User: The target is 5-hydroxyisourate hydrolase from the Terrabacteria group.

Target sequence: MTGLSTHVLDAVCGVPAVGVGVSLQDAAGGEVASGVTDSDGRIAQVNTDALVPGIYHLVFDTGEWFADNDIRGFYPEVDICFTVDDPDRHYHVPLLLSPYSYSTYRGS

Starting nanobody, numbered sequentially along the chain: QLQLVESGGGLVQAGGSMRLSCAASGSVDSPFSGWHRQAPGKQRELVAAIILGGIYYDDSVKGRFTISRDNTKNTVYLQMNSLKVEDTAVYYCARILYDEDDEFYWGQGTQVTVSS

Modelled complex:
Amino acid sequence: MTGLSTHVLDAVCGVPAVGVGVSLQDAAGGEVASGVTDSDGRIAQVNTDALVPGIYHLVFDTGEWFADNDIRGFYPEVDICFTVDDPDRHYHVPLLLSPYSYSTYRGS
Amino acid sequence: QLQLVESGGGLVQAGGSMRLSCAASGSVDSPFSGWHRQAPGKQRELVAAIILGGIYYDDSVKGRFTISRDNTKNTVYLQMNSLKVEDTAVYYCARILYDEDDEFYWGQGTQVTVSS
Repeated sequence: MTGLSTHVLDAVCGVPAVGVGVSLQDAAGGEVASGVTDSDGRIAQVNTDALVPGIYHLVFDTGEWFADNDIRGFYPEVDICFTVDDPDRHYHVPLLLSPYSYSTYRGS
Repeated sequence: QLQLVESGGGLVQAGGSMRLSCAASGSVDSPFSGWHRQAPGKQRELVAAIILGGIYYDDSVKGRFTISRDNTKNTVYLQMNSLKVEDTAVYYCARILYDEDDEFYWGQGTQVTVSS
């Protein structure tokens, strides 16, 4: 089963970003699954069913997280578009988050 | 397990310069290589980082500090110029690895003391 994980890190403090809402959306904008980052800043598997090959978006509710943590941040949300092309592969899409900058990378 | 070892800290007069080094025990790709610092009674804060697509500097150090990396030595440097008393802190290097954990890996820290 194709698995998709994410990990949100608070780059300023060097700790996990706990309680970030995350939506997985297909190419048409339909929500396929959702989750909230745990005490380690992770969602171990966002998708409830196997992902067919295609284009997806992970949408992070960073604005609410900034507000909940009394942080003035630039991003009301972060939308990361990526491709699933191998149905037997695990995908890891992390977010390294700062108030006015973010990074993502393809993890293992 | 990845190990990070900082060196180069010490005592320096205000206006002076100092170069910190952070050697890693292995050659690995990293989406984040950076320096945090922790002043007495304060939380650890990011000072400078080499990240995918760019370099970050905290506003308090822009123009004075330069981060660089030598991939052949698996070492990250922080060149600190025009040092101020406010730069006094324990400086920690940090990395995130592409491996299965993508956790922050920390060194033990090196003390930088800027005297007036």

Expert: Every structure and effect on binding here is a computational prediction, not a measurement.

User: What does Phe32→Glu do to the binder?

Expert: Phe32, in CDR1, rests against the target's Leu96. The modelled interface deteriorates sharply with this change. No reliable binding arrangement emerges, probably because a charged carboxylate is a poor substitute for a ring beside a hydrophobic leucine.

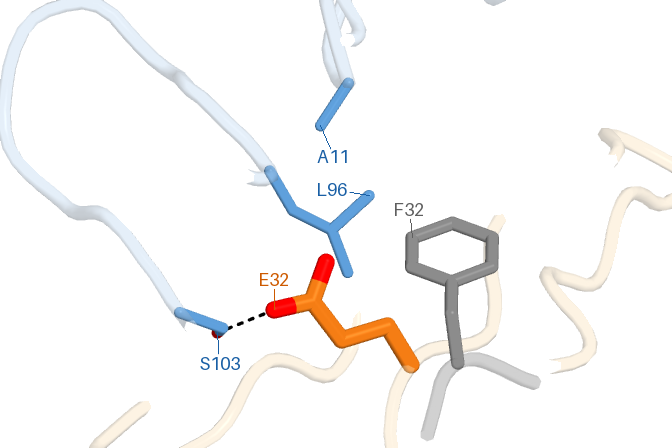
Phe32→Glu is shown with the old side chain in gray, the new one in orange, and target Ala11, Leu96 and Ser103 in blue. Only one of the repeated predictions is pictured each time, with dashes for its possible hydrogen bonds; the text counts only contacts that most of the models share.

User: What about Phe104→Thr?

Expert: Phe104, in CDR3, lies against target Leu9 and Gly14. The change is predicted to be strongly deleterious, and the nanobody can no longer be placed with confidence. Threonine is likely too short and polar to cover the surface under the ring.

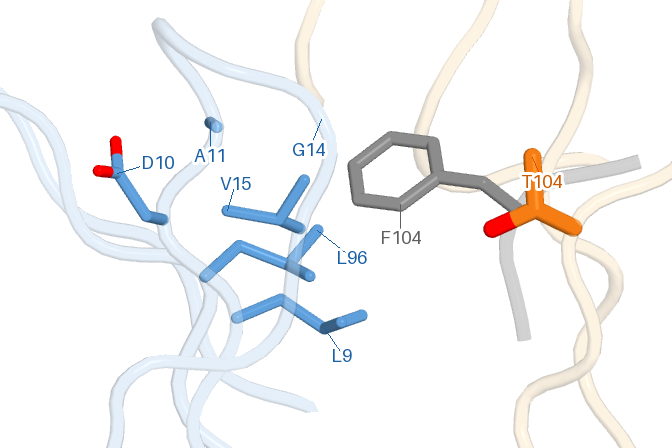
Phe104→Thr is shown near target Leu9, Ala11, Gly14 and Leu96.

User: And Pro31→Val + Asp102→Glu?

Expert: Pro31 in CDR1 contacts target Tyr105. Asp102 in CDR3 hydrogen-bonds to target His7 and His92 and sits against both, as well as Tyr105. The modelled interface improves, and this variant becomes the parent.

Val31 keeps the Tyr105 contact. Glu102 retains both histidine bonds, now hydrogen-bonds to Tyr105 instead of packing against it, and reaches target Pro94. Elsewhere, binder Tyr98 gains a hydrogen bond to the backbone of target Arg106, while binder Ile96 loses touch with target Leu96. Glutamate's extra reach may suit this polar cluster, but neither change can be credited alone.

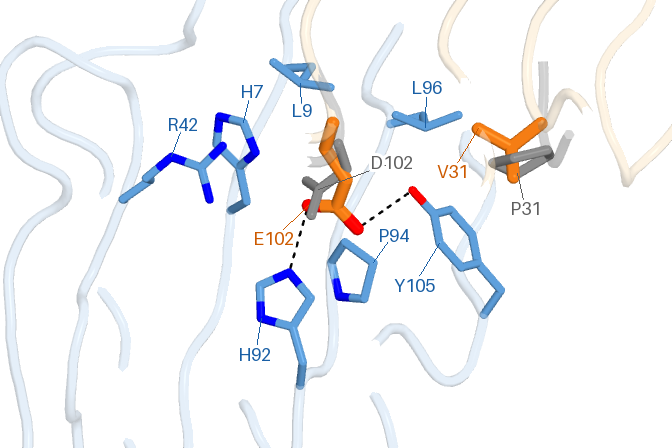
Pro31→Val + Asp102→Glu is shown with target His7, His92, Pro94 and Tyr105.

User: How does Val28→Gly fare?

Expert: Val28 in CDR1 has no lasting contact with the target. The change is predicted to be neutral, so the parent stays. Glycine finds no partner either, and binder Ile96 regains its contact with target Leu96 to no evident advantage.

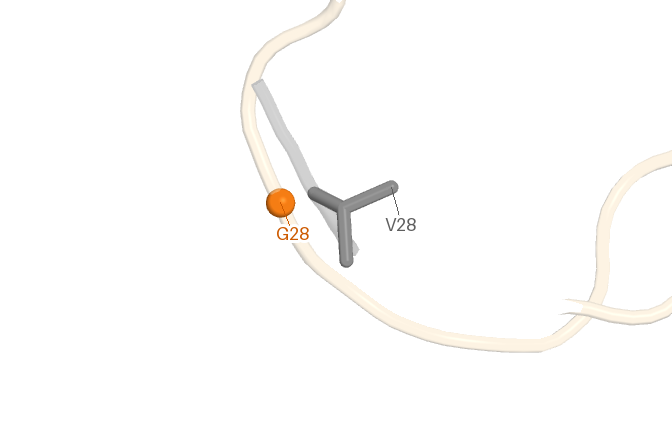
Val28→Gly is shown with no target residue close enough to draw.

User: What happens with Phe104→His?

Expert: The parent's ring still covers target Leu9 and Gly14. Histidine is expected to hurt badly, leaving no trustworthy model of the complex. A ring alone seems insufficient, perhaps because imidazole is too small and polar for this patch.

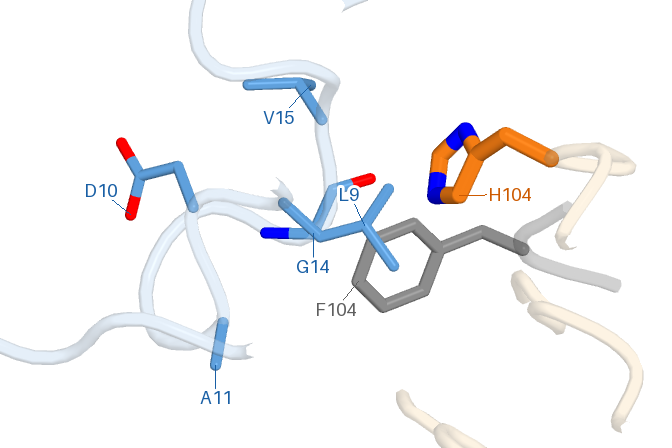
Phe104→His is shown beside target Leu9, Ala11 and Gly14.

User: And Phe32→Ser?

Expert: In this parent, Phe32 only grazes target Ala11 and Leu96. With serine, the modelled interface deteriorates severely, and the binder's placement becomes uncertain. Such light contacts hardly explain the loss. Since glutamate also fares poorly here, the ring may help hold the binder's own loops in shape.

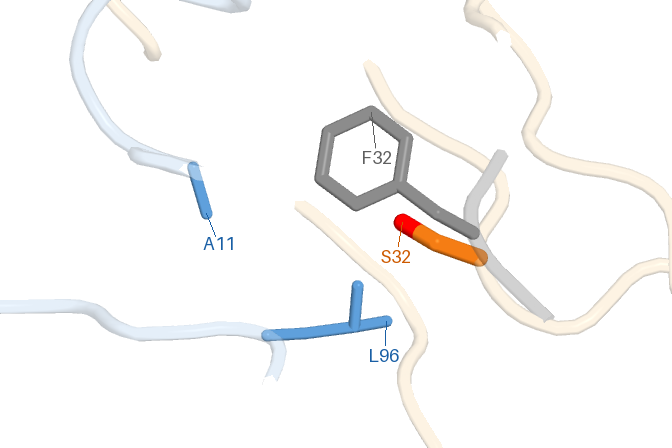
Phe32→Ser is shown near target Ala11 and Leu96.

User: What does Val31→Leu + Phe104→Leu give?

Expert: Val31 leans on target Tyr105, and Phe104 on target Leu9 and Gly14. The pair is predicted to be highly deleterious, with no dependable complex to inspect. Both positions stay hydrophobic, which suggests that shape matters, though either change could be responsible.

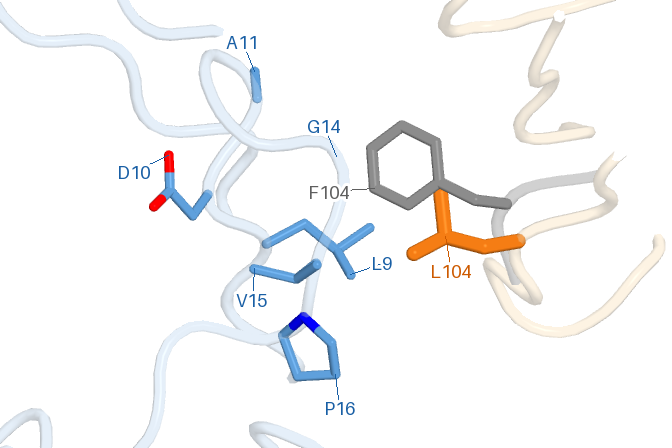
Phe104→Leu is shown with target Leu9, Gly14, Val15 and Pro16.

User: How about Phe104→Tyr?

Expert: This adds a hydroxyl to the ring facing target Leu9 and Gly14. It is expected to hurt, although less than threonine or histidine. Tyrosine keeps both contacts, so they do not explain the decline. Its hydroxyl may be awkward to accommodate without a hydrogen-bond partner.

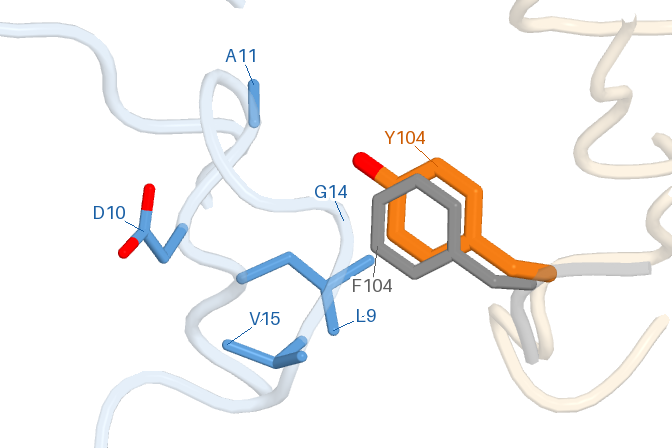
Phe104→Tyr is shown beside target Leu9, Asp10 and Gly14.

User: And Phe104→Trp?

Expert: A larger ring system replaces the phenyl group over target Leu9 and Gly14. The modelled interface holds about level, and the parent keeps phenylalanine. Tryptophan preserves those contacts, extends to target Ala11 and Val15, and hydrogen-bonds to the Gly14 backbone. Binder Glu102 also shifts its packing from target His7 to Tyr105. A broad, mostly nonpolar face seems to fit here, but extra contacts bring no clear predicted gain.

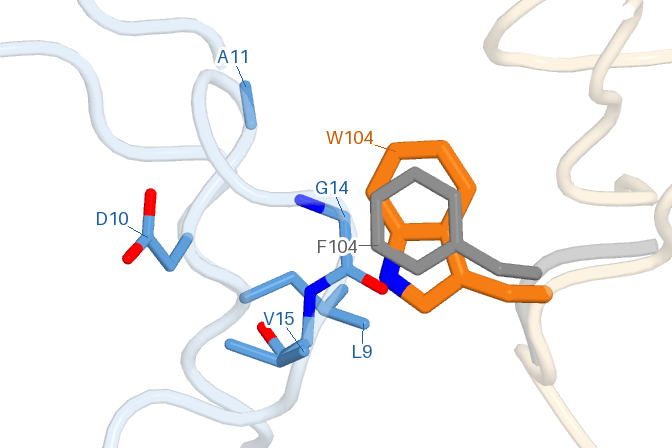
Phe104→Trp is shown with target Leu9, Ala11, Gly14 and Val15.

User: What does Glu103→Asp do?

Expert: Glu103 in CDR3 just brushes target Arg42. Shortening it is predicted to be neutral, and the change is not kept. Aspartate brushes Arg42 too, while binder Glu102 packs against target Tyr105 in place of His7. With the charge preserved, so marginal a contact probably tolerates either length.

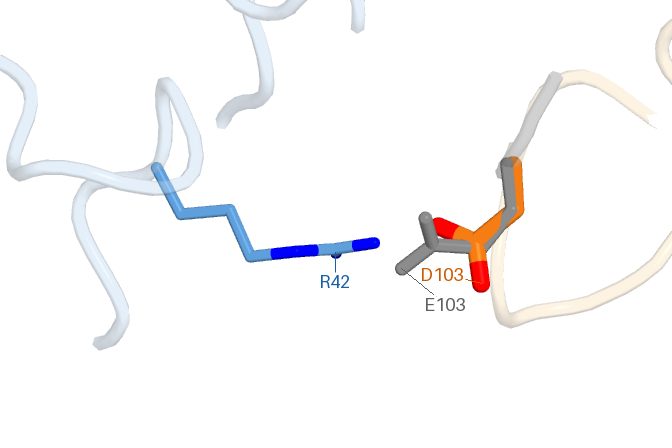
Glu103→Asp is shown near target Arg42.

User: What about Val31→Ile + Ile55→Thr?

Expert: Val31 touches target Tyr105, whereas Ile55 in CDR2 has no regular partner on the target. The modelled interface deteriorates. Ile31 still meets Tyr105 and Thr55 stays unengaged, so the contacts reveal neither the cause nor which change matters.

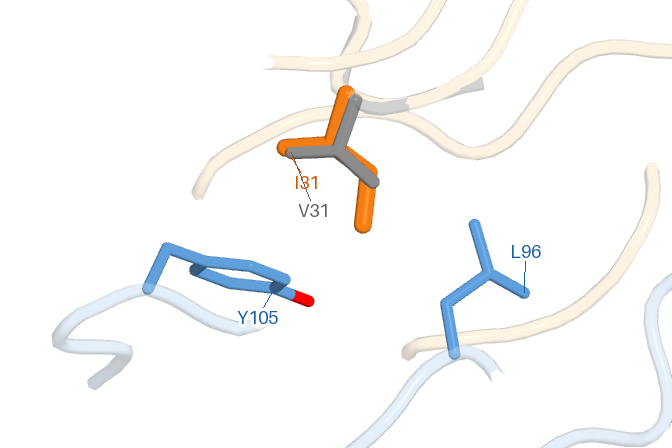
Val31→Ile is shown with target Leu96 and Tyr105.

User: How does Phe104→Thr behave in the current parent?

Expert: The ring again starts against target Leu9 and Gly14, now with Val31 and Glu102 in the binder. As before, the change is expected to hurt greatly, and no convincing complex results. The earlier gains apparently cannot compensate for losing this large hydrophobic side chain.

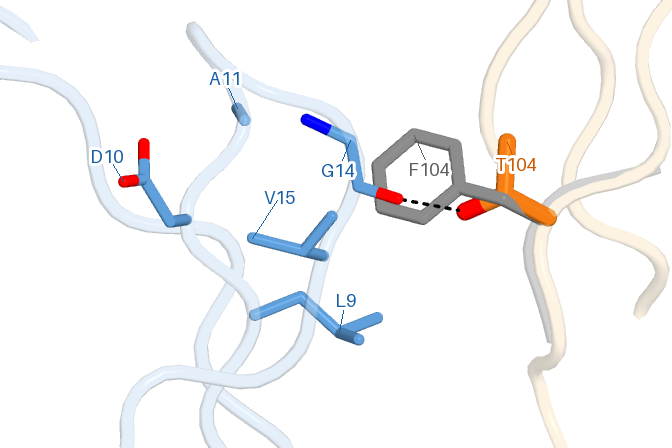
Phe104→Thr is shown beside target Leu9, Gly14 and Val15.

User: And Ser33→Glu?

Expert: Ser33 in CDR1 makes no consistent contact with the target. The change is predicted to be beneficial, and this variant becomes the parent. Glu33 does not engage the target either, although binder Glu102 moves its packing from target His7 to Tyr105. That shift also appears in neutral variants, so the contacts leave the gain unexplained. An indirect effect on loop shape or charge is possible.

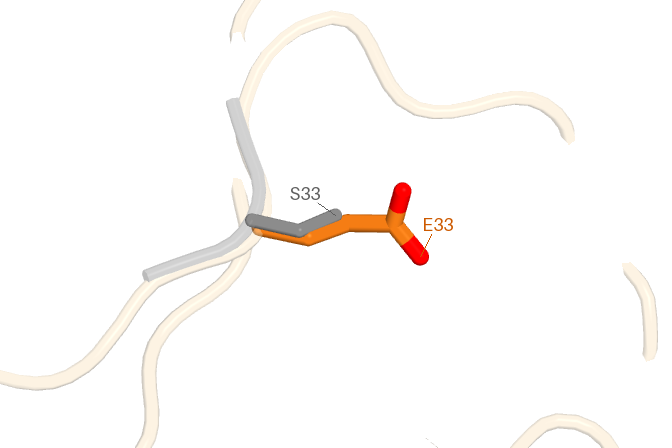
Ser33→Glu is shown with no target residue near enough to include.

User: What happens with Tyr98→Arg?

Expert: Tyr98 in CDR3 lies against target Tyr105 and hydrogen-bonds to the backbone of target Arg106. With arginine, the modelled interface deteriorates. Arg98 only skims target Tyr105, Arg106 and Ser108, although binder Glu102 gains packing against target His92. A flexible, charged chain probably cannot reproduce the ring's combination of a flat face and a well-placed hydroxyl.

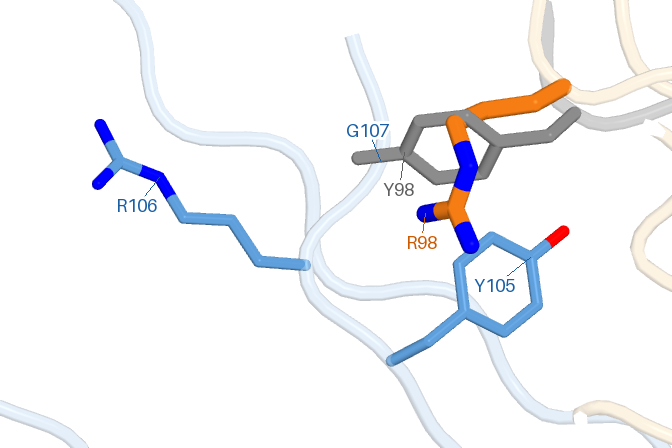
Tyr98→Arg is shown with target Tyr105, Arg106 and Gly107.

User: How about Glu103→Arg?

Expert: This reverses the charge of a residue in faint contact with target Arg42. It is expected to help, and the variant is carried forward as the parent. Arg103 has no stable target contact, but neighbouring Glu102 regains packing against target His7 and bonds to it through its own backbone. The predicted benefit may come from seating that neighbour better. An acid at binder position 103 appears unnecessary despite the nearby target arginine.

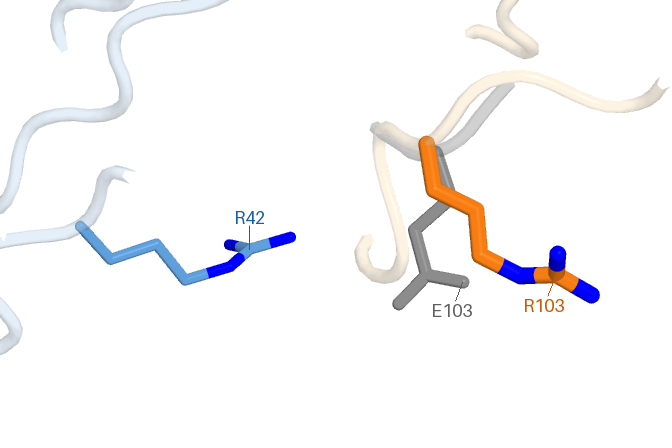
Glu103→Arg is shown near target Arg42.

User: What does Phe104→Ala do?

Expert: It trims the side chain covering target Leu9 and Gly14 to a methyl group. The modelled interface deteriorates drastically, with no well-defined binding mode. Alanine likely leaves the patch uncovered, consistent with only tryptophan matching phenylalanine among the replacements tried.

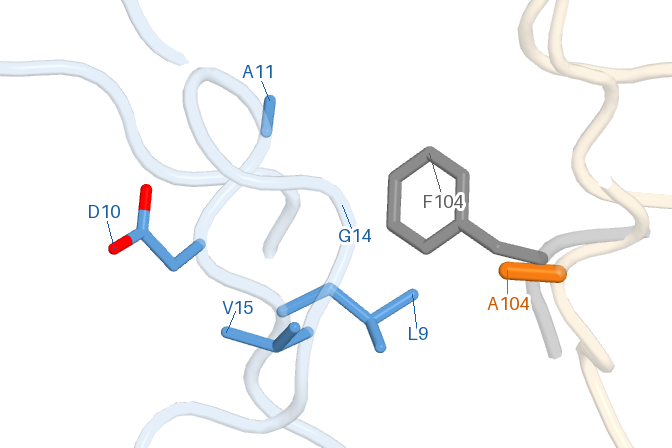
Phe104→Ala is shown beside target Leu9, Ala11 and Gly14.

User: And Tyr98→Lys?

Expert: The parent's Tyr98 contacts target Tyr105 and bonds to the backbone of target Arg106. Lysine is predicted to be strongly deleterious. It holds no persistent contact, and a new salt bridge between binder Asp101 and target Arg42 does not make up the loss. As with arginine, the missing ring and hydrogen bond are the likely cause.

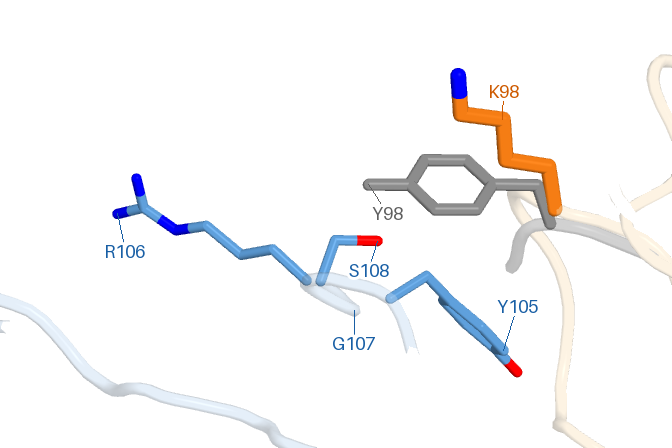
Tyr98→Lys is shown with target Tyr105, Arg106, Gly107 and Ser108.

User: What about Val31→Ile + Leu52→Ile?

Expert: Val31 in CDR1 and Leu52 in CDR2 both press against target Tyr105. Together the changes are expected to hurt severely, so the parent stays. Both isoleucines still reach Tyr105, and binder Phe32 gains packing against target Leu96, so the contacts do not account for the drop. Altered bulk and branching may spoil the fit around the tyrosine, but neither change is tested alone.

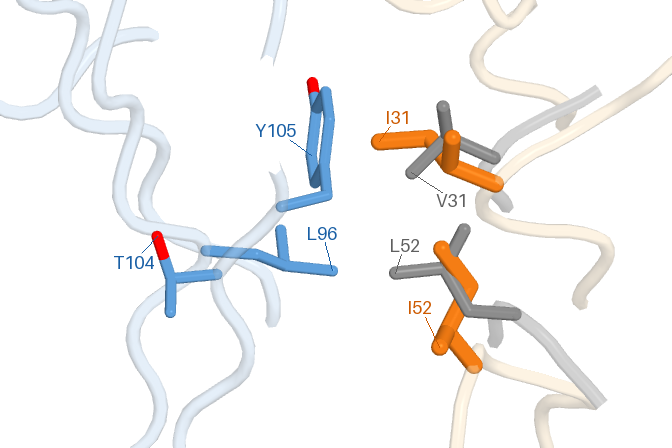
Val31→Ile + Leu52→Ile is shown with target Leu96, Thr104 and Tyr105.

User: Which design comes out best overall?

Expert: The one carrying Pro31→Val + Ser33→Glu + Asp102→Glu + Glu103→Arg. Its interface is modelled with confidence and is predicted to be far better than the starting one.

Final sequence: QLQLVESGGGLVQAGGSMRLSCAASGSVDSVFEGWHRQAPGKQRELVAAIILGGIYYDDSVKGRFTISRDNTKNTVYLQMNSLKVEDTAVYYCARILYDEDERFYWGQGTQVTVSS

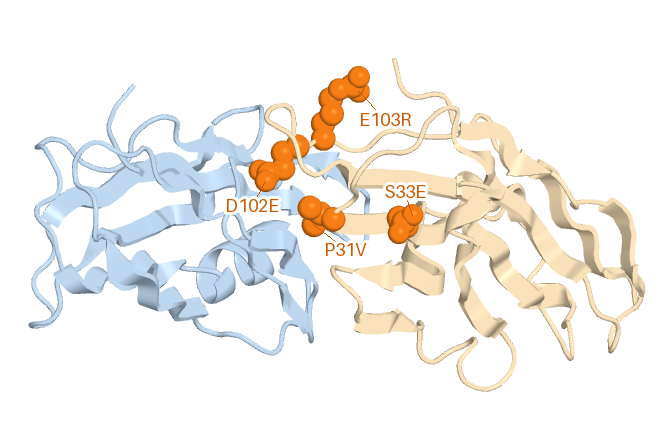
The whole final complex is shown with the target in pale blue, the binder in pale orange, and side chains that differ from the start as orange spheres.

User: What does this target want from a binder?

Expert: The predictions favor a large, mostly nonpolar aromatic at binder position 104, either phenylalanine or tryptophan, over target Leu9 and Gly14. Around target Tyr105 they favor the binder's Val31, Leu52 and Tyr98, with Tyr98 also bonding to the backbone of target Arg106. Binder Glu102, favored in combination with Val31, supplies a carboxylate for target His7, His92 and Tyr105.

The binder's framework also takes part in the model, though it is never varied. Its His36, Arg44 and Leu46 hydrogen-bond to the target backbone from Ala11 to Cys13, and its Trp106 rests on target Gly14. Binder Phe32, Glu33 and Arg103 are favored despite little direct contact, so positions beside the interface deserve attention too.

In the binder, the predictions argue against small or more polar residues at 104, serine or glutamate at 32, flexible cations at 98, and the tested pairs that enlarge Val31.